Engineer: The target is a DUF2642 domain-containing protein from Bacillales: MQMQMPQPVFHIDPYVYQTLQTVVGKKLVVDTPRGTVRGLLADVKPDHIVIKAVDSDSTFFIRIQQIIWIMPE

The starting binder is an antibody Fv: VH: QVQLQQSGPRLVRPSQTLSLTCAISGDSVTNDDVFWSWIRQSPSRGLEWLGRTHYFKEWLNKYAVSVESRITVNPDTSRNQFTLQLNSVTPEDTALYYCARESSGSGPQWYLDYWGQGTLVTVSS VL: QSALTQPASVSGSPGQSITISCTGTSSDVGNPPVVHWYQQHPDKAPKVLLYEVSKRPSGVSSRFSGSKSGNTASLTISGLQAEDQADYHCQSIGDGSALVFGGGTKLTVL

In silico complex, binder last:
Amino acid sequence: MQMQMPQPVFHIDPYVYQTLQTVVGKKLVVDTPRGTVRGLLADVKPDHIVIKAVDSDSTFFIRIQQIIWIMPE
Amino acid sequence: QVQLQQSGPRLVRPSQTLSLTCAISGDSVTNDDVFWSWIRQSPSRGLEWLGRTHYFKEWLNKYAVSVESRITVNPDTSRNQFTLQLNSVTPEDTALYYCARESSGSGPQWYLDYWGQGTLVTVSS
Amino acid sequence: QSALTQPASVSGSPGQSITISCTGTSSDVGNPPVVHWYQQHPDKAPKVLLYEVSKRPSGVSSRFSGSKSGNTASLTISGLQAEDQADYHCQSIGDGSALVFGGGTKLTVL
Repeated sequence: MQMQMPQPVFHIDPYVYQTLQTVVGKKLVVDTPRGTVRGLLADVKPDHIVIKAVDSDSTFFIRIQQIIWIMPE
Repeated sequence: QVQLQQSGPRLVRPSQTLSLTCAISGDSVTNDDVFWSWIRQSPSRGLEWLGRTHYFKEWLNKYAVSVESRITVNPDTSRNQFTLQLNSVTPEDTALYYCARESSGSGPQWYLDYWGQGTLVTVSS
Repeated sequence: QSALTQPASVSGSPGQSITISCTGTSSDVGNPPVVHWYQQHPDKAPKVLLYEVSKRPSGVSSRFSGSKSGNTASLTISGLQAEDQADYHCQSIGDGSALVFGGGTKLTVL
């Protein structure tokens, strides 16, 4: 009896990803389960975004699957 | 009201660096709501976006993959201008070069609302 | 490849309507979110004609209209006039927020 090993599945939210591409360079607010981040959207990757904070010199790498909503300013 | 005025040499030898300047009037190179970009146009490739610079706390640059190993876009705040440097040119870099401003108006969708007059650069021995 | 596809040329007679298509590729970015259009007369820089598919900047005639269906955006020029003879370029946003252009369409007014 032979069991099939599970294969990894990678989930991308293509419409979220596509929308994020159009707002690169914009200041926005990103909501996550742990709070909100306000900053400039510096880059978009298939699995995360890069936010340069407005209120500090911090850079955030936020997983797209952890985004609840995005508000462009 | 916004005007982009280009300058730079029109003939460049192969393997040298192409360098063009775009002077801005009616806006600031540090305007953080827009991007400052270079585009080129050739019969074989049409319009081709090359890259941009953008100011937000620091200078943020993005370049087209096709040229990213050879390109630099440099802002100059004191002269309110930005430059294109393209290294190691070949005859395939012969094109009409434009600077332009990327804007989104009230929406999030970037388009090129002001263009420079164009500079035809020939790469030839 | 992320290039947008336009017909190389289109022609029409004065007073007619013509349509120029702009189709995203079937590459990894075959579904561009928004398309912009530029008009370029000979020896001139391009000028934005339509933005966000169908919006007209101030000063652009209502004879120019735009639409999008699936992966294809369309520019329609009604009441064709001699001064409409120009090159027309579409543009979208590709991977890494790079700007991507169509190959351009030369419009000839007969």

Where do they meet?

Analyst: The site covers a target helix from P14 to V23, the adjoining V24 to K27, strand residues including L40 and K52, and the loop from V54 to D57. HC and LC mark the binder's heavy and light chains, numbered sequentially; unprefixed residues are the target's. All structures are computed, and every outcome comes from comparing predicted interfaces, not from measurement.

Engineer: Call the best design so far the template. What does G to R at LC position 96 do?

Analyst: The modelled interface deteriorates sharply. This CDR-L3 glycine hydrogen-bonds to Q21 through its backbone. The variant has no reliable pose, so the cause is unclear.

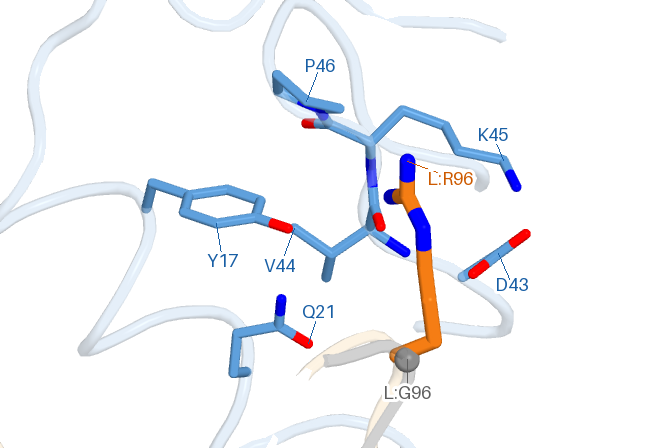
G to R at LC position 96 is overlaid on the template pose near Y17, Q21 and D43, with the old residue gray, the new orange and the target blue. Each close-up shows one of several predicted models, with close polar atoms joined by dashes; the text goes by what most predictions agree on, which may be fewer bonds.

Engineer: And H to S at HC position 54, with N to S at LC position 31?

Analyst: Predicted binding is far weaker. HC H54 in CDR-H2 rests against G25 and L40, while LC N31 in CDR-L1 grazes Y15 and Q18. Serine may be too short to reach, but the variant cannot be placed confidently and neither edit is isolated.

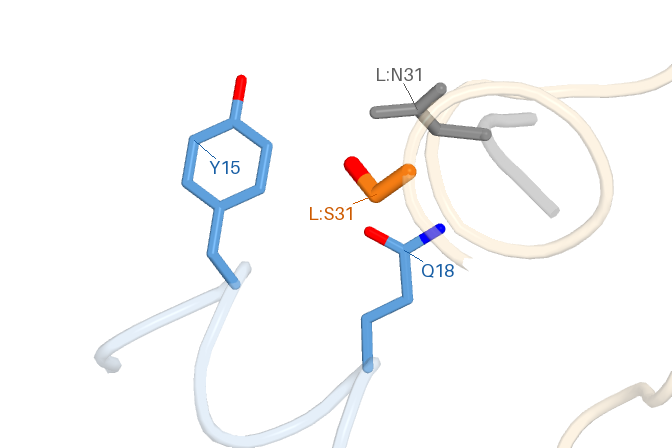
N to S at LC position 31 is overlaid on the template pose beside Y15 and Q18.

Engineer: What about K to W at HC position 57 and P to Q at LC position 33?

Analyst: The modelled interface deteriorates greatly, leaving no dependable pose. In the template, HC K57 hydrogen-bonds to the backbone of A53, V54 and S56, and LC P33 lies against T22. Tryptophan probably cannot reproduce lysine's bonds, though either edit could be responsible.

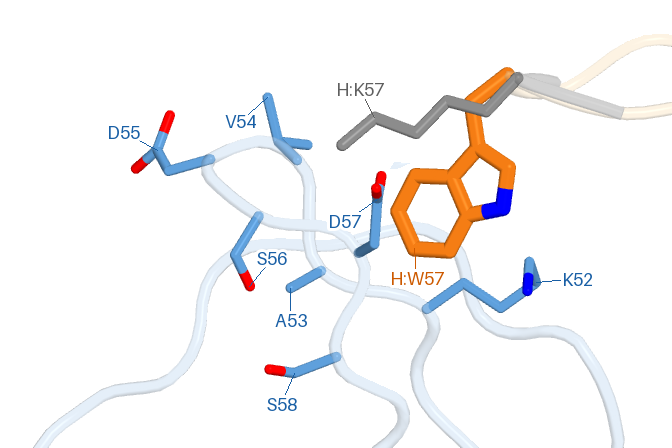
K to W at HC position 57 is overlaid on the template pose near A53, V54 and S56.

Engineer: Take Q to G at HC position 109 and N to Y at LC position 31.

Analyst: The modelled interface improves, and this becomes the template. HC Q109 in CDR-H3 hardly reaches T22, whereas glycine bonds to it backbone to backbone. LC Y31 turns marginal contacts into packing against Y15 and a backbone hydrogen bond to Q18. HC G105 also gains a bond to K26, and LC P32 meets T19. Glycine may allow a closer approach while tyrosine adds aromatic surface; their shares are unknown.

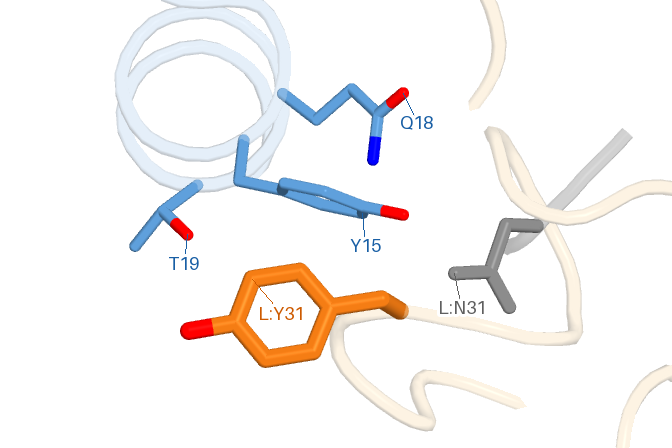
N to Y at LC position 31 appears beside Y15, Q18 and T19, with the old binder overlaid on the new pose.

Engineer: This step edits the HC: D to G at position 32, F to E at position 56 and S to A at position 104.

Analyst: It is predicted to bind far more weakly, with no trustworthy pose. The edits remove HC D32's salt bridge to K27, HC S104's hydrogen bond to K26, and the HC F56 ring lying across K27, L40, K52 and V54. A charge plausibly suits that largely nonpolar surface poorly, but the effects cannot be separated.

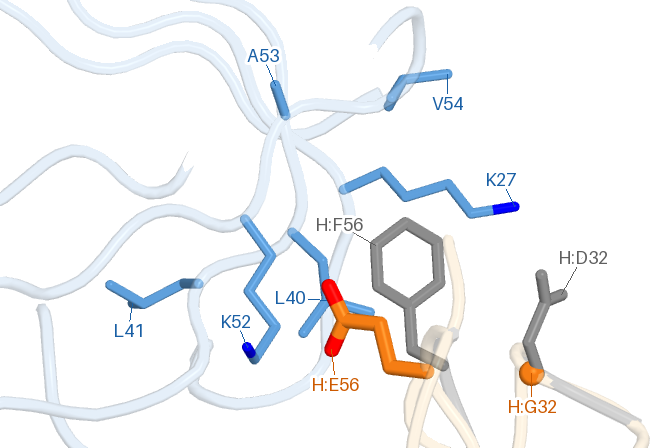
F to E at HC position 56 and D to G at HC position 32 are overlaid on the template pose near K27, L40, K52 and V54.

Engineer: How about W to R at HC position 110, Y to N at LC position 31 and S to A at LC position 97?

Analyst: Predicted binding is about the same, so the template stays. HC R110 keeps tryptophan's bond to the V24 backbone and trades packing against G25 and K26 for a bond to the G25 backbone. LC N31 still meets Y15. LC A97 retains V24 but loses the bonds to Q21, while LC I93 shifts from T22 to Q21. Gains may offset losses.

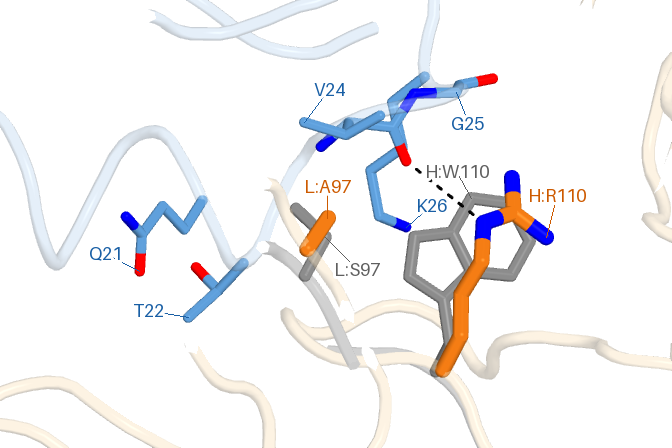
W to R at HC position 110 and S to A at LC position 97 appear with Q21, V24, G25 and K26.

Engineer: And G to R at HC position 109, with G to A at LC position 96?

Analyst: The modelled interface deteriorates severely, and the pose is uncertain. In the template, HC G109 bonds to the T22 backbone and LC G96 only brushes Q21. Arginine might crowd that close approach to T22, although the alanine could contribute.

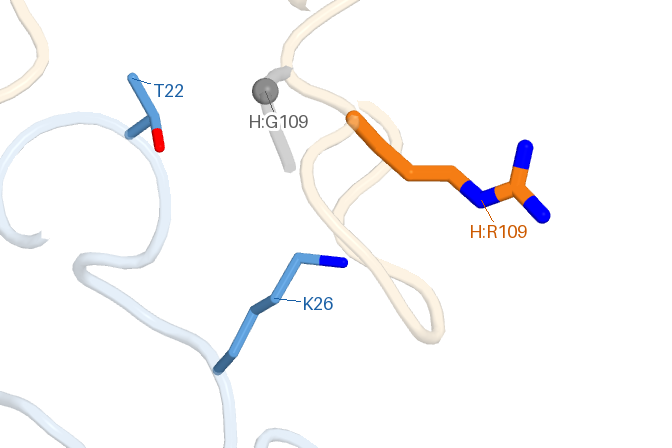
G to R at HC position 109 is overlaid on the template pose beside T22 and K26.

Engineer: What does I to L at LC position 93 do?

Analyst: The modelled interface holds level, and the template is retained. Both side chains sit against T22, suggesting either aliphatic shape serves. HC P108 gains contact with T22, while some hydrogen bonds to K26 and Q21 disappear.

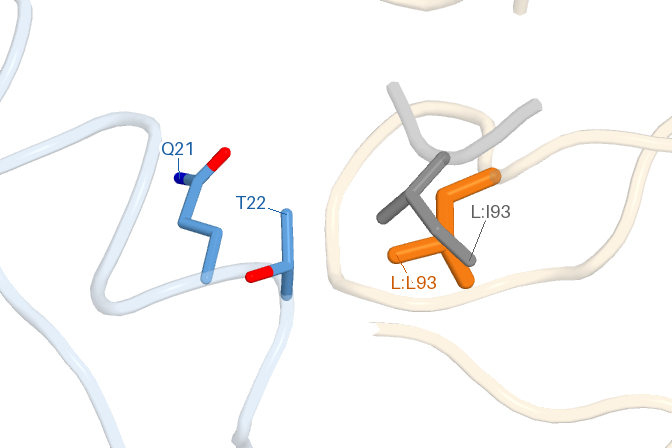
I to L at LC position 93 appears with Q21 and T22.

Engineer: And D to A at HC position 33?

Analyst: Much weaker binding is predicted. This CDR-H1 aspartate forms a salt bridge with K27, which alanine cannot make. No reliable pose emerges, but the lone edit suggests that charge pair matters.

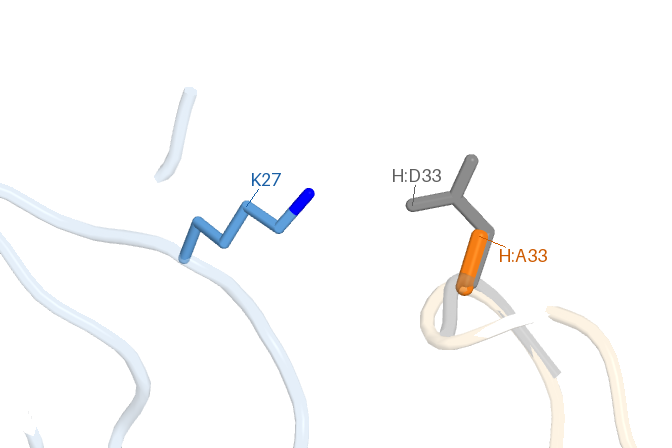
D to A at HC position 33 is overlaid on the template pose beside K27.

Engineer: What about E to Y at HC position 58?

Analyst: The modelled interface deteriorates steeply, without a credible pose. HC E58 lies along K52 and pairs with its charge. Tyrosine could supply packing but is neutral, so losing the salt bridge is a likely cause.

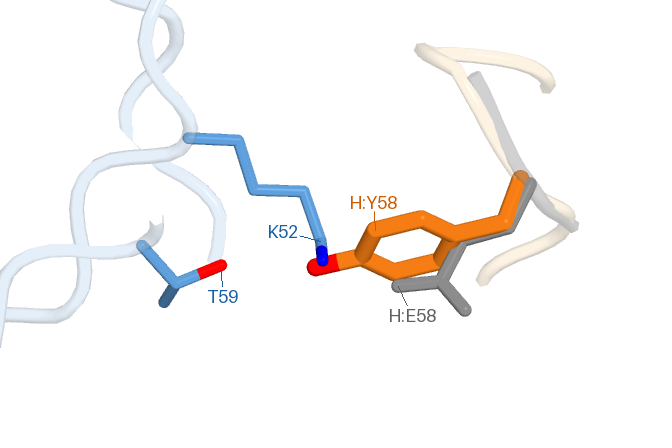
E to Y at HC position 58 is overlaid on the template pose near K52 and T59.

Engineer: Take K to L at HC position 57 with P to H at LC position 32.

Analyst: This variant is predicted to bind more weakly. HC L57 loses lysine's bonds to the target loop and merely skims A53 and D57. LC H32 gives up proline's packing against Q18, T19 and T22. Either loss may outweigh a new bond from LC V29 to Q18.

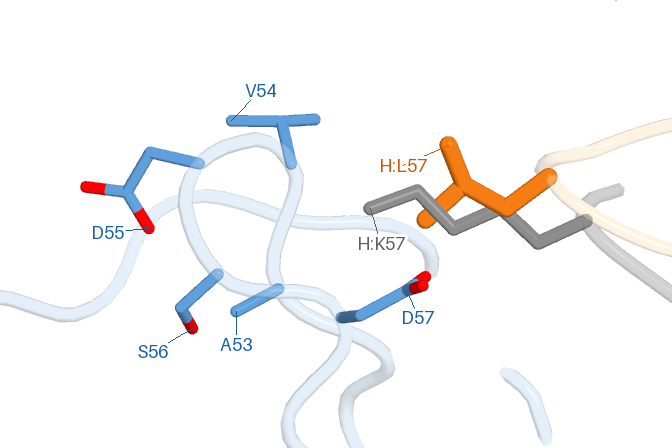
K to L at HC position 57 appears with A53 through D57.

Engineer: And H to Q at HC position 54?

Analyst: The modelled interface improves greatly, making this the template. Histidine rests against L40 in the preceding template; glutamine lies against G25 and hydrogen-bonds to its backbone. Its flexible amide seems to have the reach and geometry for main chain that glycine leaves exposed.

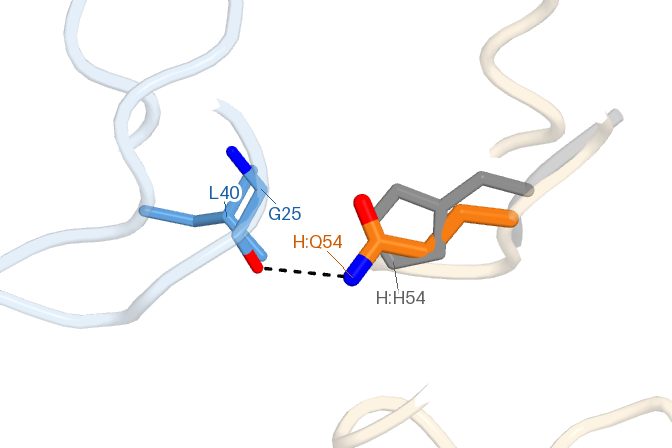
H to Q at HC position 54 appears with G25 and L40.

Engineer: This step combines F to M at HC position 35, S to L at LC position 27 and G to R at LC position 96.

Analyst: It is predicted to bind more tightly, and all three edits enter the template. Where serine meets only Q18, LC L27 covers P14, Y15 and Q18 and makes a backbone bond to Q18, while neighboring contacts rearrange. HC M35 loosens phenylalanine's contact with G25. Leucine's broader packing may explain the gain, but is not isolated. LC R96 keeps the backbone bond to Q21, so its earlier harm apparently depends on the surrounding sequence.

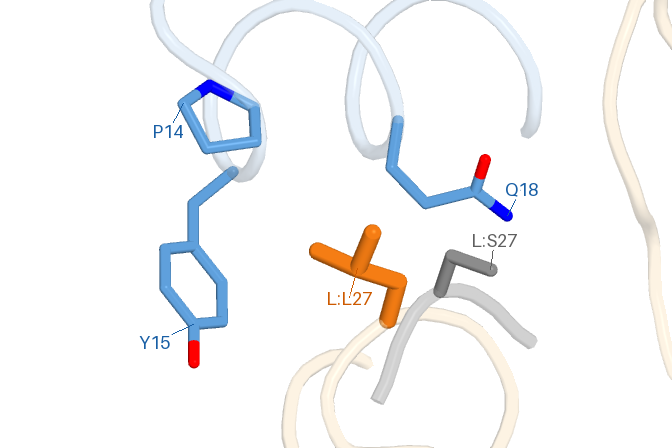
S to L at LC position 27 appears with P14, Y15 and Q18.

Engineer: What about E to W at HC position 58 and P to H at HC position 108?

Analyst: Predicted binding weakens. HC W58 still lies against K52 but lacks the salt bridge, while HC position 108 scarcely reaches the target either way. As with tyrosine, the missing charge is the likelier explanation.

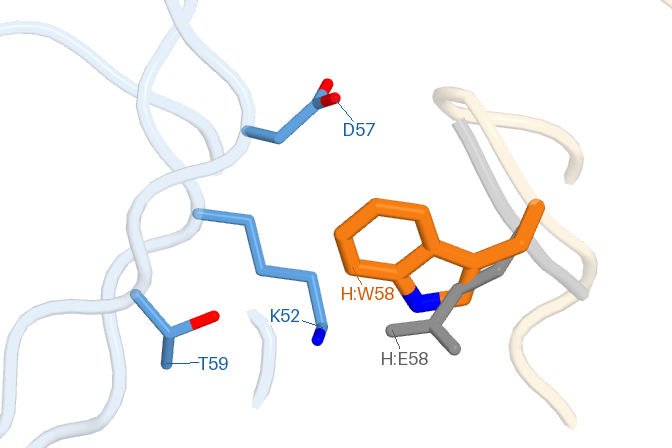
E to W at HC position 58 appears with K52, D57 and T59.

Engineer: And G to Q at HC position 107, with Y to T at LC position 31?

Analyst: Predicted binding is essentially unchanged, and the template stands. HC Q107 preserves the backbone bond to K26, which needs no particular side chain. LC T31 loses most contact with Y15, while HC P108 settles against V23.

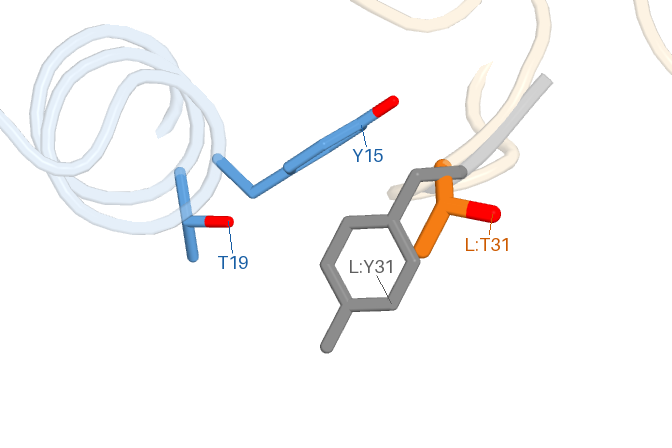
Y to T at LC position 31 appears with Y15 and T19.

Engineer: How about G to Q at HC position 105 and S to Q at LC position 97?

Analyst: The modelled interface deteriorates. HC Q105 keeps its backbone bond to K26, and LC Q97 retains serine's contacts with Q21 and V24 while adding a bond to Q21. LC S26 loses its hydrogen bond to Y15, but the contacts do not clearly explain the decline.

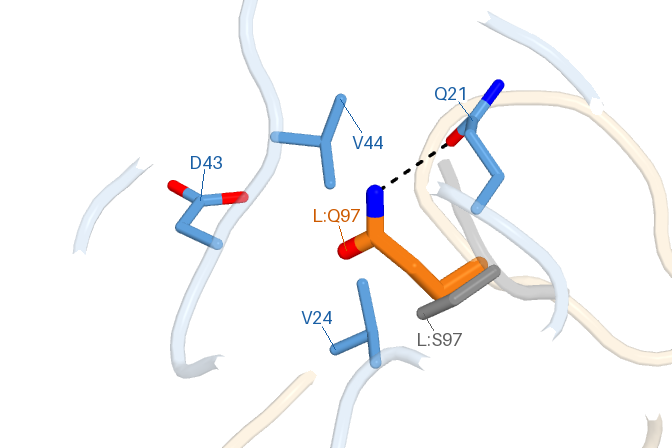
S to Q at LC position 97 appears with Q21, V24 and D43.

Engineer: Which variant ranks highest overall?

Analyst: The template carrying HC M35, HC Q54, HC G109, LC L27, LC Y31 and LC R96 has a confident pose and is predicted to bind far more tightly than the start: VH: QVQLQQSGPRLVRPSQTLSLTCAISGDSVTNDDVMWSWIRQSPSRGLEWLGRTQYFKEWLNKYAVSVESRITVNPDTSRNQFTLQLNSVTPEDTALYYCARESSGSGPGWYLDYWGQGTLVTVSS VL: QSALTQPASVSGSPGQSITISCTGTSLDVGYPPVVHWYQQHPDKAPKVLLYEVSKRPSGVSSRFSGSKSGNTASLTISGLQAEDQADYHCQSIGDRSALVFGGGTKLTVL

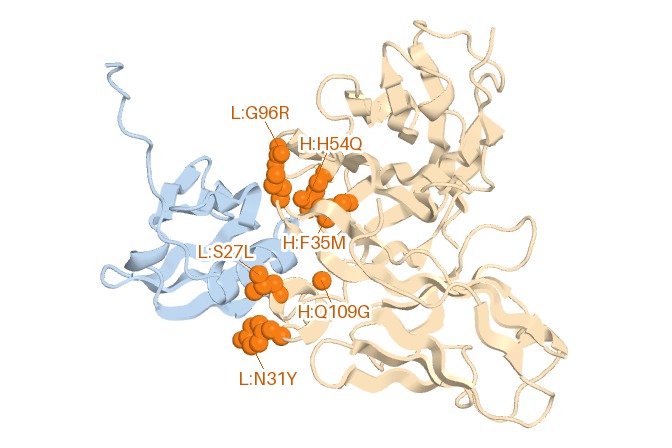
The whole final complex shows the target in pale blue, the binder in pale orange and side chains differing from the start as orange spheres.

Engineer: What does this target want from a binder?

Analyst: The predictions favor acidic side chains facing its lysines, especially HC D33 at K27 and HC E58 at K52, and glutamine at HC position 54 bonding to the G25 backbone. Combined edits give less direct support to aromatic HC F56 over L40 and V54, HC K57 donating bonds to the loop, tiny HC G109 beside T22, and nonpolar LC L27 against the helix.

LC positions 31 and 93 and HC positions 107 and 110 tolerate some substitution. The predictions argue against neutralizing those acids, placing charge at HC position 56, putting hydrophobic residues at HC position 57, or adding bulk at HC position 109.